Q: The target is an MmpS family membrane protein from Mycobacteriales, possibly just one domain of it: MSAASETSAAAQPTGASVGTATMEVTGGSAPVTIRYRINGGPETTETSVTLPWSKDYTVYNEVPSSVSVTGGGEVTCTIMMGRSLVSYKTETNPTCEFAYYG

The starting minibinder is: QRIFRLRFGDLDRPVVIERLSVSPERKGGRRYASAVVTYREADGSDVQTLELDQNEYRRLTIELIQ

Structure prediction before any mutation:
Amino acid sequence: MSAASETSAAAQPTGASVGTATMEVTGGSAPVTIRYRINGGPETTETSVTLPWSKDYTVYNEVPSSVSVTGGGEVTCTIMMGRSLVSYKTETNPTCEFAYYG
Amino acid sequence: QRIFRLRFGDLDRPVVIERLSVSPERKGGRRYASAVVTYREADGSDVQTLELDQNEYRRLTIELIQ
Repeated sequence: MSAASETSAAAQPTGASVGTATMEVTGGSAPVTIRYRINGGPETTETSVTLPWSKDYTVYNEVPSSVSVTGGGEVTCTIMMGRSLVSYKTETNPTCEFAYYG
Repeated sequence: QRIFRLRFGDLDRPVVIERLSVSPERKGGRRYASAVVTYREADGSDVQTLELDQNEYRRLTIELIQ
């Protein structure tokens, strides 16, 4: 069974999981390019993305993750950890970044 | 649009968040975060800014309520 071959190509952090976060990109009136990095892993680029867009990920203590957007004019990036807001910007070409510090 | 409960020290109010940036810091070999929060009270028009060092950021909570 090779369904688990979805790899976190980057090494997993060595600490215990803190929880789950969601990064979101909304707004804009045209498709965007989204670049994101999860837990120190490789940067992933998605082009011609129709908003809204989101991605859930696991949070580890002191390990940052980020999302950057280009195109689409003024767009909003948001990171939520559960019900807590931990990053939020509405501007042209925003970057939202978050790391949990316990 | 969205309403959050902002809690920090004696502040405990429903707000609209305009911007929240969290920045990593290092001190004494440990990692910390600092933050800048720009918000409006839900029933007010004036924008307020909190600039929080690592100790203050730990006491900040912004929780979605609507």

A: All structures here are computer models of binder and target together, and all outcomes are predictions drawn from them, not measurements.

Q: The first design makes p.Val22Gln and p.Ile62Gln in the binder. Val22 grazes the target's Val86 and Glu97, while Ile62 packs against its Leu85 and shares a backbone hydrogen bond with it. What happens?

A: It scores far below the start, with no reliable binding pose. Polar glutamine may suit Leu85 poorly, though either mutation could be responsible.

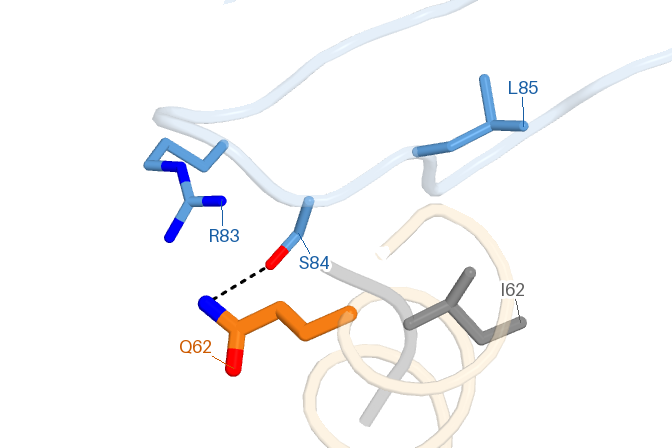
Binder p.Ile62Gln beside target Arg83, Ser84 and Leu85, with the old side chain gray, the new one orange and target residues blue. In every panel, a dashed line is a polar contact in that particular model; the discussion ignores those that don't recur across predictions.

Q: Next come p.Ile17Pro and p.Pro24Asp, both in the binder's second strand. Ile17 rests on target Leu85, and Pro24 brushes target Tyr101.

A: Predicted binding is essentially unchanged, so the start remains the running best. Pro17 touches both Leu85 and target Tyr88. Asp24 hydrogen-bonds to Tyr101, as binder Arg31 now does, but lies near the target's negative Glu97, so gains and repulsion may cancel.

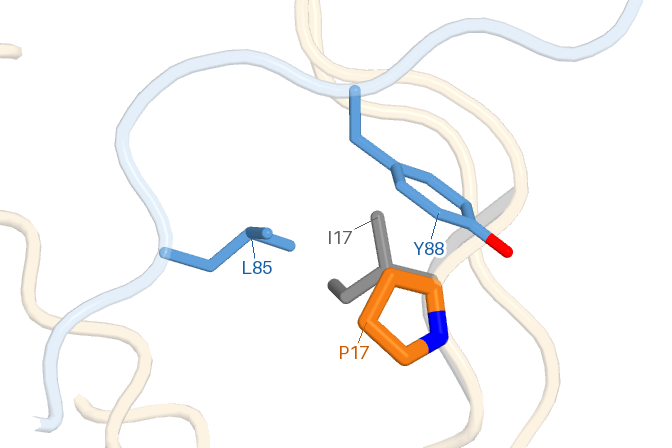
Binder p.Ile17Pro with target Leu85 and Tyr88.

Q: What about p.Ile62Trp with p.Glu63Gln? In the binder's fifth strand, Ile62 lies on target Leu85 and Glu63 forms a salt bridge with target Arg83.

A: The pair is predicted to weaken binding greatly, and the model finds no convincing arrangement. Tryptophan may be too bulky here, and neutral glutamine cannot form the salt bridge.

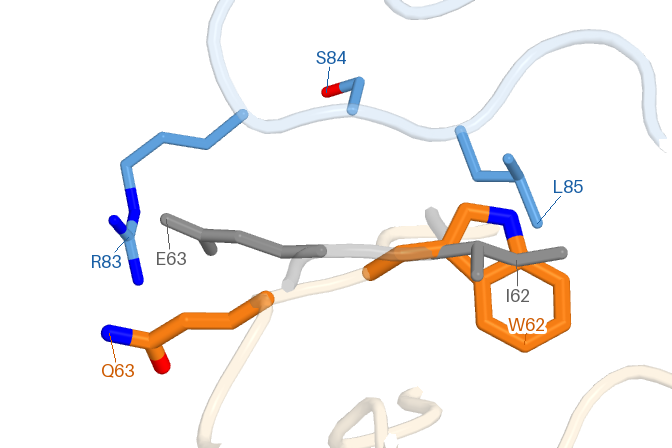
Binder p.Ile62Trp and p.Glu63Gln overlaid on the earlier pose, near target Arg83, Ser84 and Leu85.

Q: Consider p.Arg19Asn and p.Glu63Tyr. Binder Arg19 packs against target Lys89, despite their like charges, and salt-bridges to target Glu91. Glu63 pairs with target Arg83.

A: This is expected to hurt. Both replacements only skim the target, and binder Leu64 loses its packing on target Met80. Giving up two salt bridges and the accompanying packing probably explains the drop.

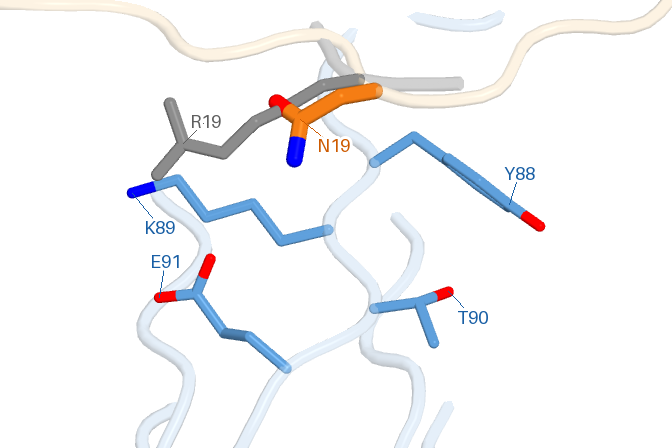
Binder p.Arg19Asn facing target Tyr88, Lys89, Thr90 and Glu91.

Q: And p.Arg19Leu with p.Leu20Val? Arg19 meets the target's Lys89 and Glu91. Leu20 covers its Leu85, Val86 and Ser87, with a backbone hydrogen bond to its Tyr88.

A: The design scores level with the running best. Leu19 still packs on Lys89, while Val20 keeps the old contacts and adds packing on Tyr88. The Glu91 salt bridge goes, as does one between binder Arg2 and target Glu24. Nonpolar packing and relief from Lys89's repulsion may compensate.

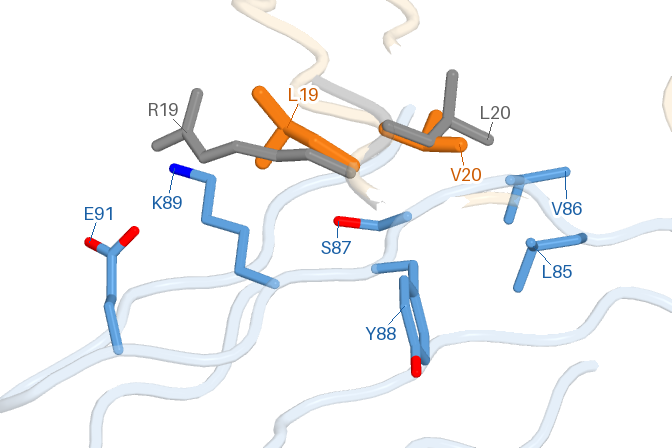
Binder p.Arg19Leu and p.Leu20Val along target Leu85 through Lys89, plus Glu91.

Q: How do p.Leu20Tyr and p.Leu64Trp fare? Leu20 spans target Leu85 to Ser87. Leu64 packs on target Met80 and hydrogen-bonds through its backbone to target Arg83.

A: By the model, this design is less likely to bind. The backbone bonds survive and Trp64 still meets Met80, but Tyr20 no longer packs on Ser87. One or both large rings may fit less snugly.

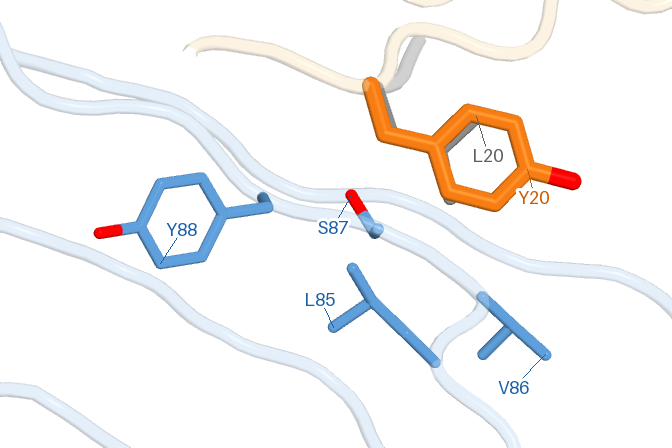
Binder p.Leu20Tyr against target Leu85, Val86, Ser87 and Tyr88.

Q: Now take p.Arg31Glu and p.Ile62His. Binder Arg31 touches the target's Tyr101 and Glu62, hydrogen-bonding to the latter's backbone. Binder Ile62 sits on target Leu85.

A: A large reduction in affinity is expected, and no dependable pose emerges. The charge reversal could repel target Glu62, and histidine may be a poor partner for Leu85.

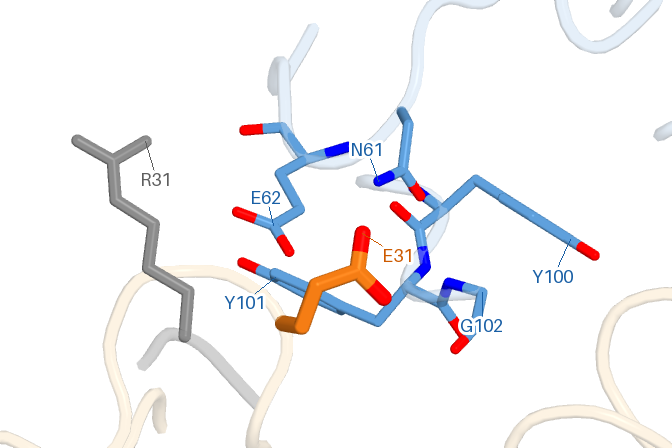
Binder p.Arg31Glu overlaid on the earlier pose, near target Asn61, Glu62, Tyr100, Tyr101 and Gly102.

Q: What do p.Ile62Asn and p.Glu63Gln do to the binder positions that contact target Leu85 and Arg83?

A: They score far below the running best, leaving the pose uncertain. Asparagine is close to isoleucine in size, so bulk seems an unlikely cause. Its polarity or the missing charge at 63 is more plausible.

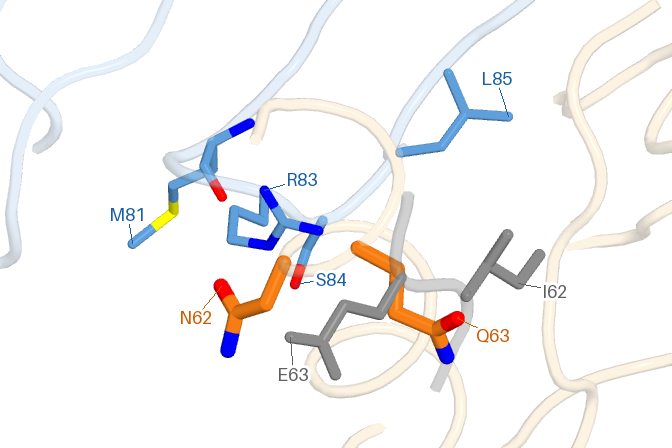
Binder p.Ile62Asn and p.Glu63Gln overlaid on the earlier pose, near target Met81, Arg83, Ser84 and Leu85.

Q: Another design combines p.Ile17Val and p.Leu20Phe. Both original residues touch target Leu85, and Leu20 also reaches Val86, Ser87 and Tyr88.

A: It is expected neither to help nor to hurt. Both positions keep their contacts, although binder Leu64 comes off target Met80. Position 20 apparently accepts a ring, so size alone seems not to explain the result with Tyr20 and Trp64.

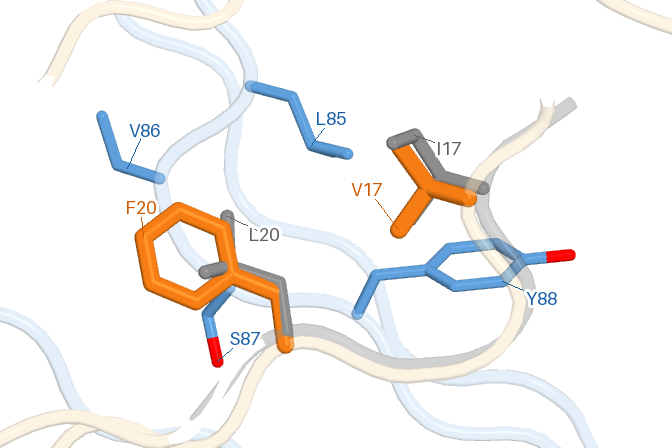
Binder p.Ile17Val and p.Leu20Phe beside target Leu85, Val86, Ser87 and Tyr88.

Q: What of p.Pro24Tyr and p.Ile62Lys, where the proline grazes target Tyr101 and the isoleucine packs on target Leu85?

A: The model makes binding much less likely and cannot place the binder with confidence. Lysine brings a charge beside a hydrophobic residue, a plausible cause, though the tyrosine may contribute.

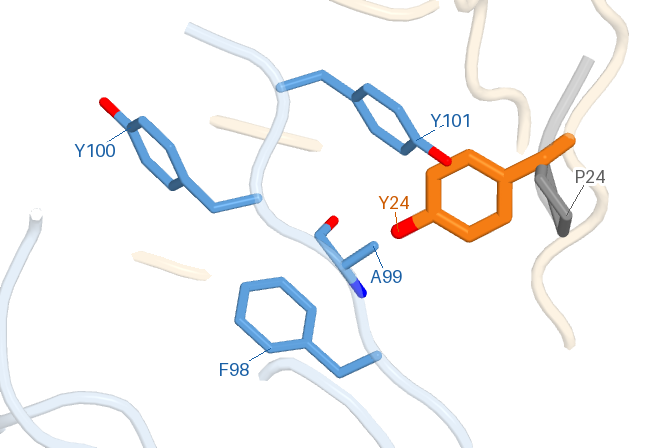
Binder p.Pro24Tyr overlaid on the earlier pose, near target Phe98, Ala99, Tyr100 and Tyr101.

Q: Next are p.Arg2Gln and p.Arg19Ala. These binder arginines form salt bridges with target Glu24 and Glu91, respectively.

A: They are predicted to weaken binding sharply. Gln2 makes no lasting contact, and Ala19 only brushes target Tyr88. Both bridges also vanish in the Leu19 design without a penalty, which points toward the lost packing on target Lys89.

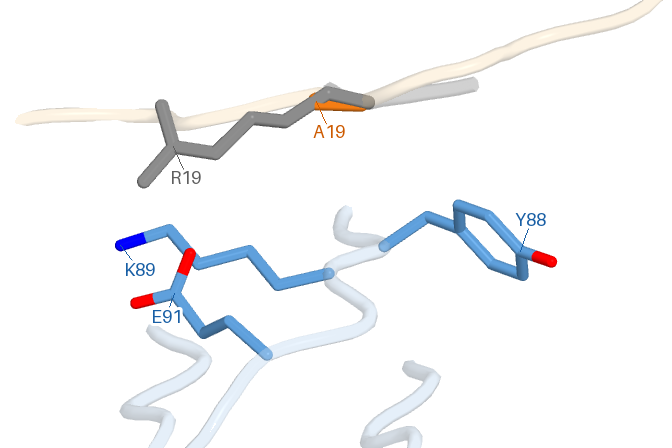
Binder p.Arg19Ala opposite target Tyr88, Lys89 and Glu91.

Q: Suppose the same two salt-bridging arginines become p.Arg2Pro and p.Arg19Ser?

A: That is expected to reduce affinity, though less severely. Pro2 has no stable partner, and Ser19 just grazes target Tyr88, probably being too short to cover Lys89. The contacts don't explain the milder loss.

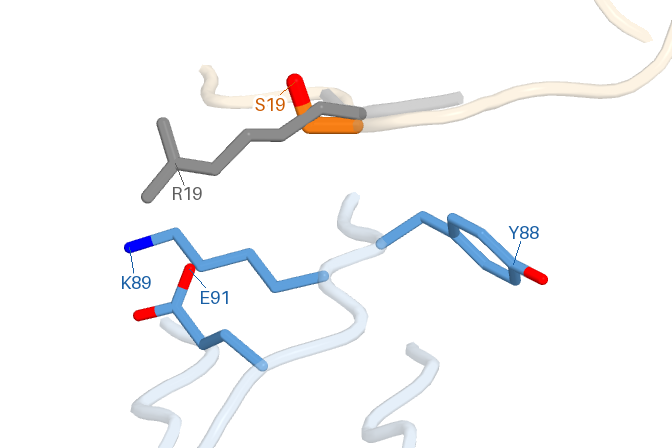
Binder p.Arg19Ser opposite target Tyr88, Lys89 and Glu91.

Q: How about p.Leu64Ile and p.Ile65Met? Leu64 contacts target Met80 and Arg83, while Ile65, in the binder's tail, skims Arg83.

A: The design scores about the same as the running best. Ile64 retains the Met80 packing and backbone bonds and adds packing on Arg83, while Met65 stays peripheral. Both swaps preserve hydrophobic character, which probably makes them easy to accommodate.

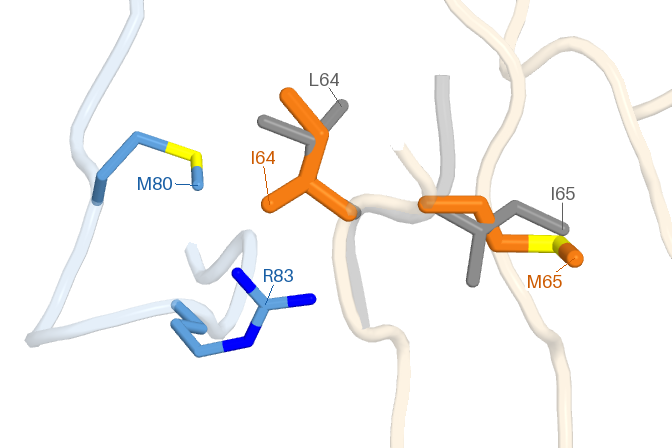
Binder p.Leu64Ile and p.Ile65Met with target Met80 and Arg83.

Q: Then come p.Ile17Val and p.Glu18Ala. Ile17 packs on target Leu85, and Glu18 lightly touches target Tyr88.

A: This scores above the start and becomes the running best, so both mutations carry forward. The two positions keep their contacts, while binder Arg2 loses target Glu24 and binder Leu64 loses target Met80, so contacts don't explain the gain. Val17 also appears in a neutral design, which hints at Ala18 without isolating it.

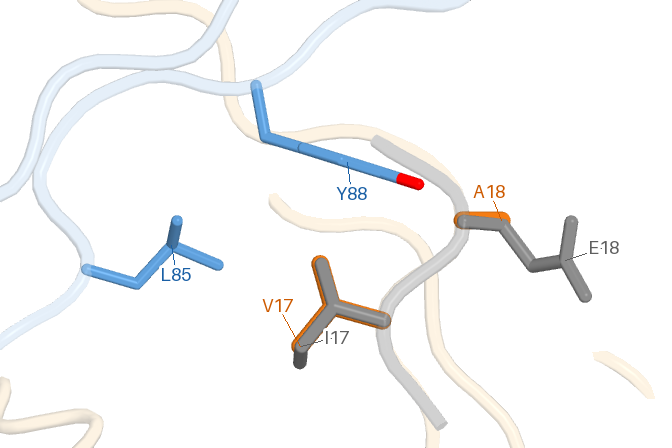
Binder p.Ile17Val and p.Glu18Ala beside target Leu85 and Tyr88.

Q: On that background, what do p.Arg19Met and p.Ile65Trp do? Arg19 engages target Lys89 and Glu91, and Ile65 brushes target Arg83.

A: They are expected to hurt. Met19 loses the salt bridge and only skims the target's Tyr88 and Lys89. Trp65 remains marginal, and binder Leu64 regains Met80. Hydrophobicity at 19 may be insufficient without real packing on Lys89.

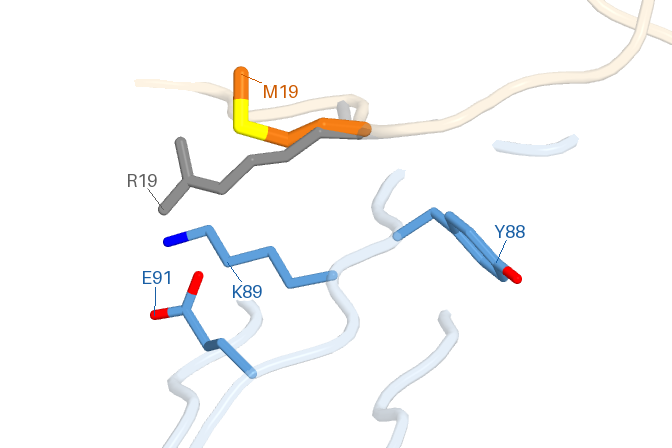
Binder p.Arg19Met near target Tyr88, Lys89 and Glu91.

Q: Consider p.Phe4Leu and p.Arg58Gln. Phe4, in the binder's first strand, covers target Met80 and Leu85. Arg58, in its helix, hydrogen-bonds to the backbone of target Gly102.

A: Binding is predicted to weaken greatly. Leu4 reaches only Leu85, and Gln58 bonds to the backbone of target Tyr101 instead. Binder Leu64 gains packing on Met80 and Arg83, but this may not replace the broad phenyl ring. The lost charge at 58 could also matter.

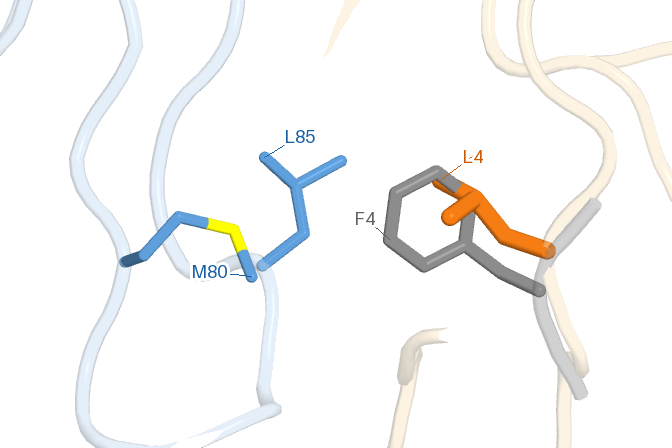
Binder p.Phe4Leu with target Met80 and Leu85.

Q: What about p.Ser21Val and p.Gln54His? Ser21, in the second strand, grazes target Lys89. Gln54, in the helix, has no regular target contact.

A: The pair is expected to enhance affinity and joins the running best. Neither new residue adds a contact. Elsewhere, binder Val17 gains packing on target Tyr88 and Val22 on target Phe98, the salt bridge from Arg2 to target Glu24 returns, and Ala33 leaves target Tyr101. Valine favors strands and may steady this one, though His54 could contribute.

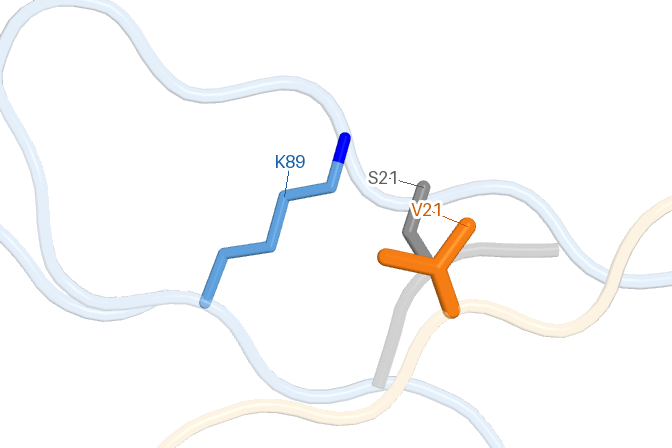
Binder p.Ser21Val beside target Lys89.

Q: And p.Arg19Ser with p.Ile62Val? Arg19 contacts target Lys89 and Glu91, and Ile62 contacts target Leu85.

A: The design scores below the running best. Ser19 merely brushes target Tyr88, while Val62 preserves both the packing and the backbone bond with Leu85. Binder Ala33, Arg58 and Leu64 gain contacts, so losing Arg19's interactions is the likelier cause.

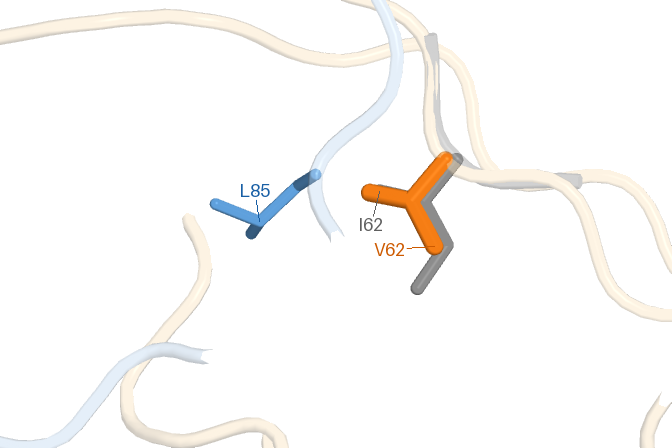
Binder p.Ile62Val against target Leu85.

Q: Which design comes out best overall?

A: The one carrying p.Ile17Val, p.Glu18Ala, p.Ser21Val and p.Gln54His. It scores far above the start and has a confidently predicted interface: QRIFRLRFGDLDRPVVVARLVVSPERKGGRRYASAVVTYREADGSDVQTLELDHNEYRRLTIELIQ

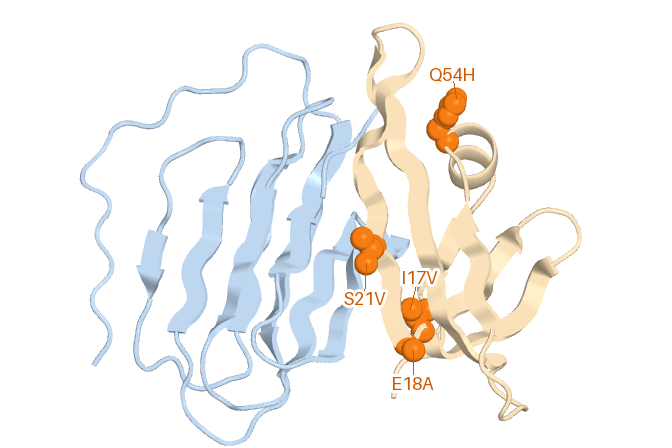
The final complex, with the target pale blue, the binder pale orange and side chains that differ from the start as orange spheres.

Q: What does this target want from a binder?

A: The predictions favor hydrophobic cover for the target's Leu85 and Met80, anchored by backbone hydrogen bonds from binder positions 20, 62 and 64 to target Tyr88, Leu85 and Arg83. Position 62 appears to need a branched aliphatic residue, since every design with a polar, charged or aromatic replacement loses its pose. Phe4 is worth keeping, with valine at 17, leucine, valine or phenylalanine at 20, and leucine or isoleucine at 64.

Position 19 does best with a side chain that packs on target Lys89: arginine, which also reaches Glu91, or leucine, seen only alongside Val20. Ala18, Val21 and His54 belong to the favored design, while Arg2's salt bridge looks dispensable. Because mutations come in pairs, individual effects remain inferences, but the predictions argue against short residues at 19, removing the charge at 63, and combining Tyr20 with Trp64.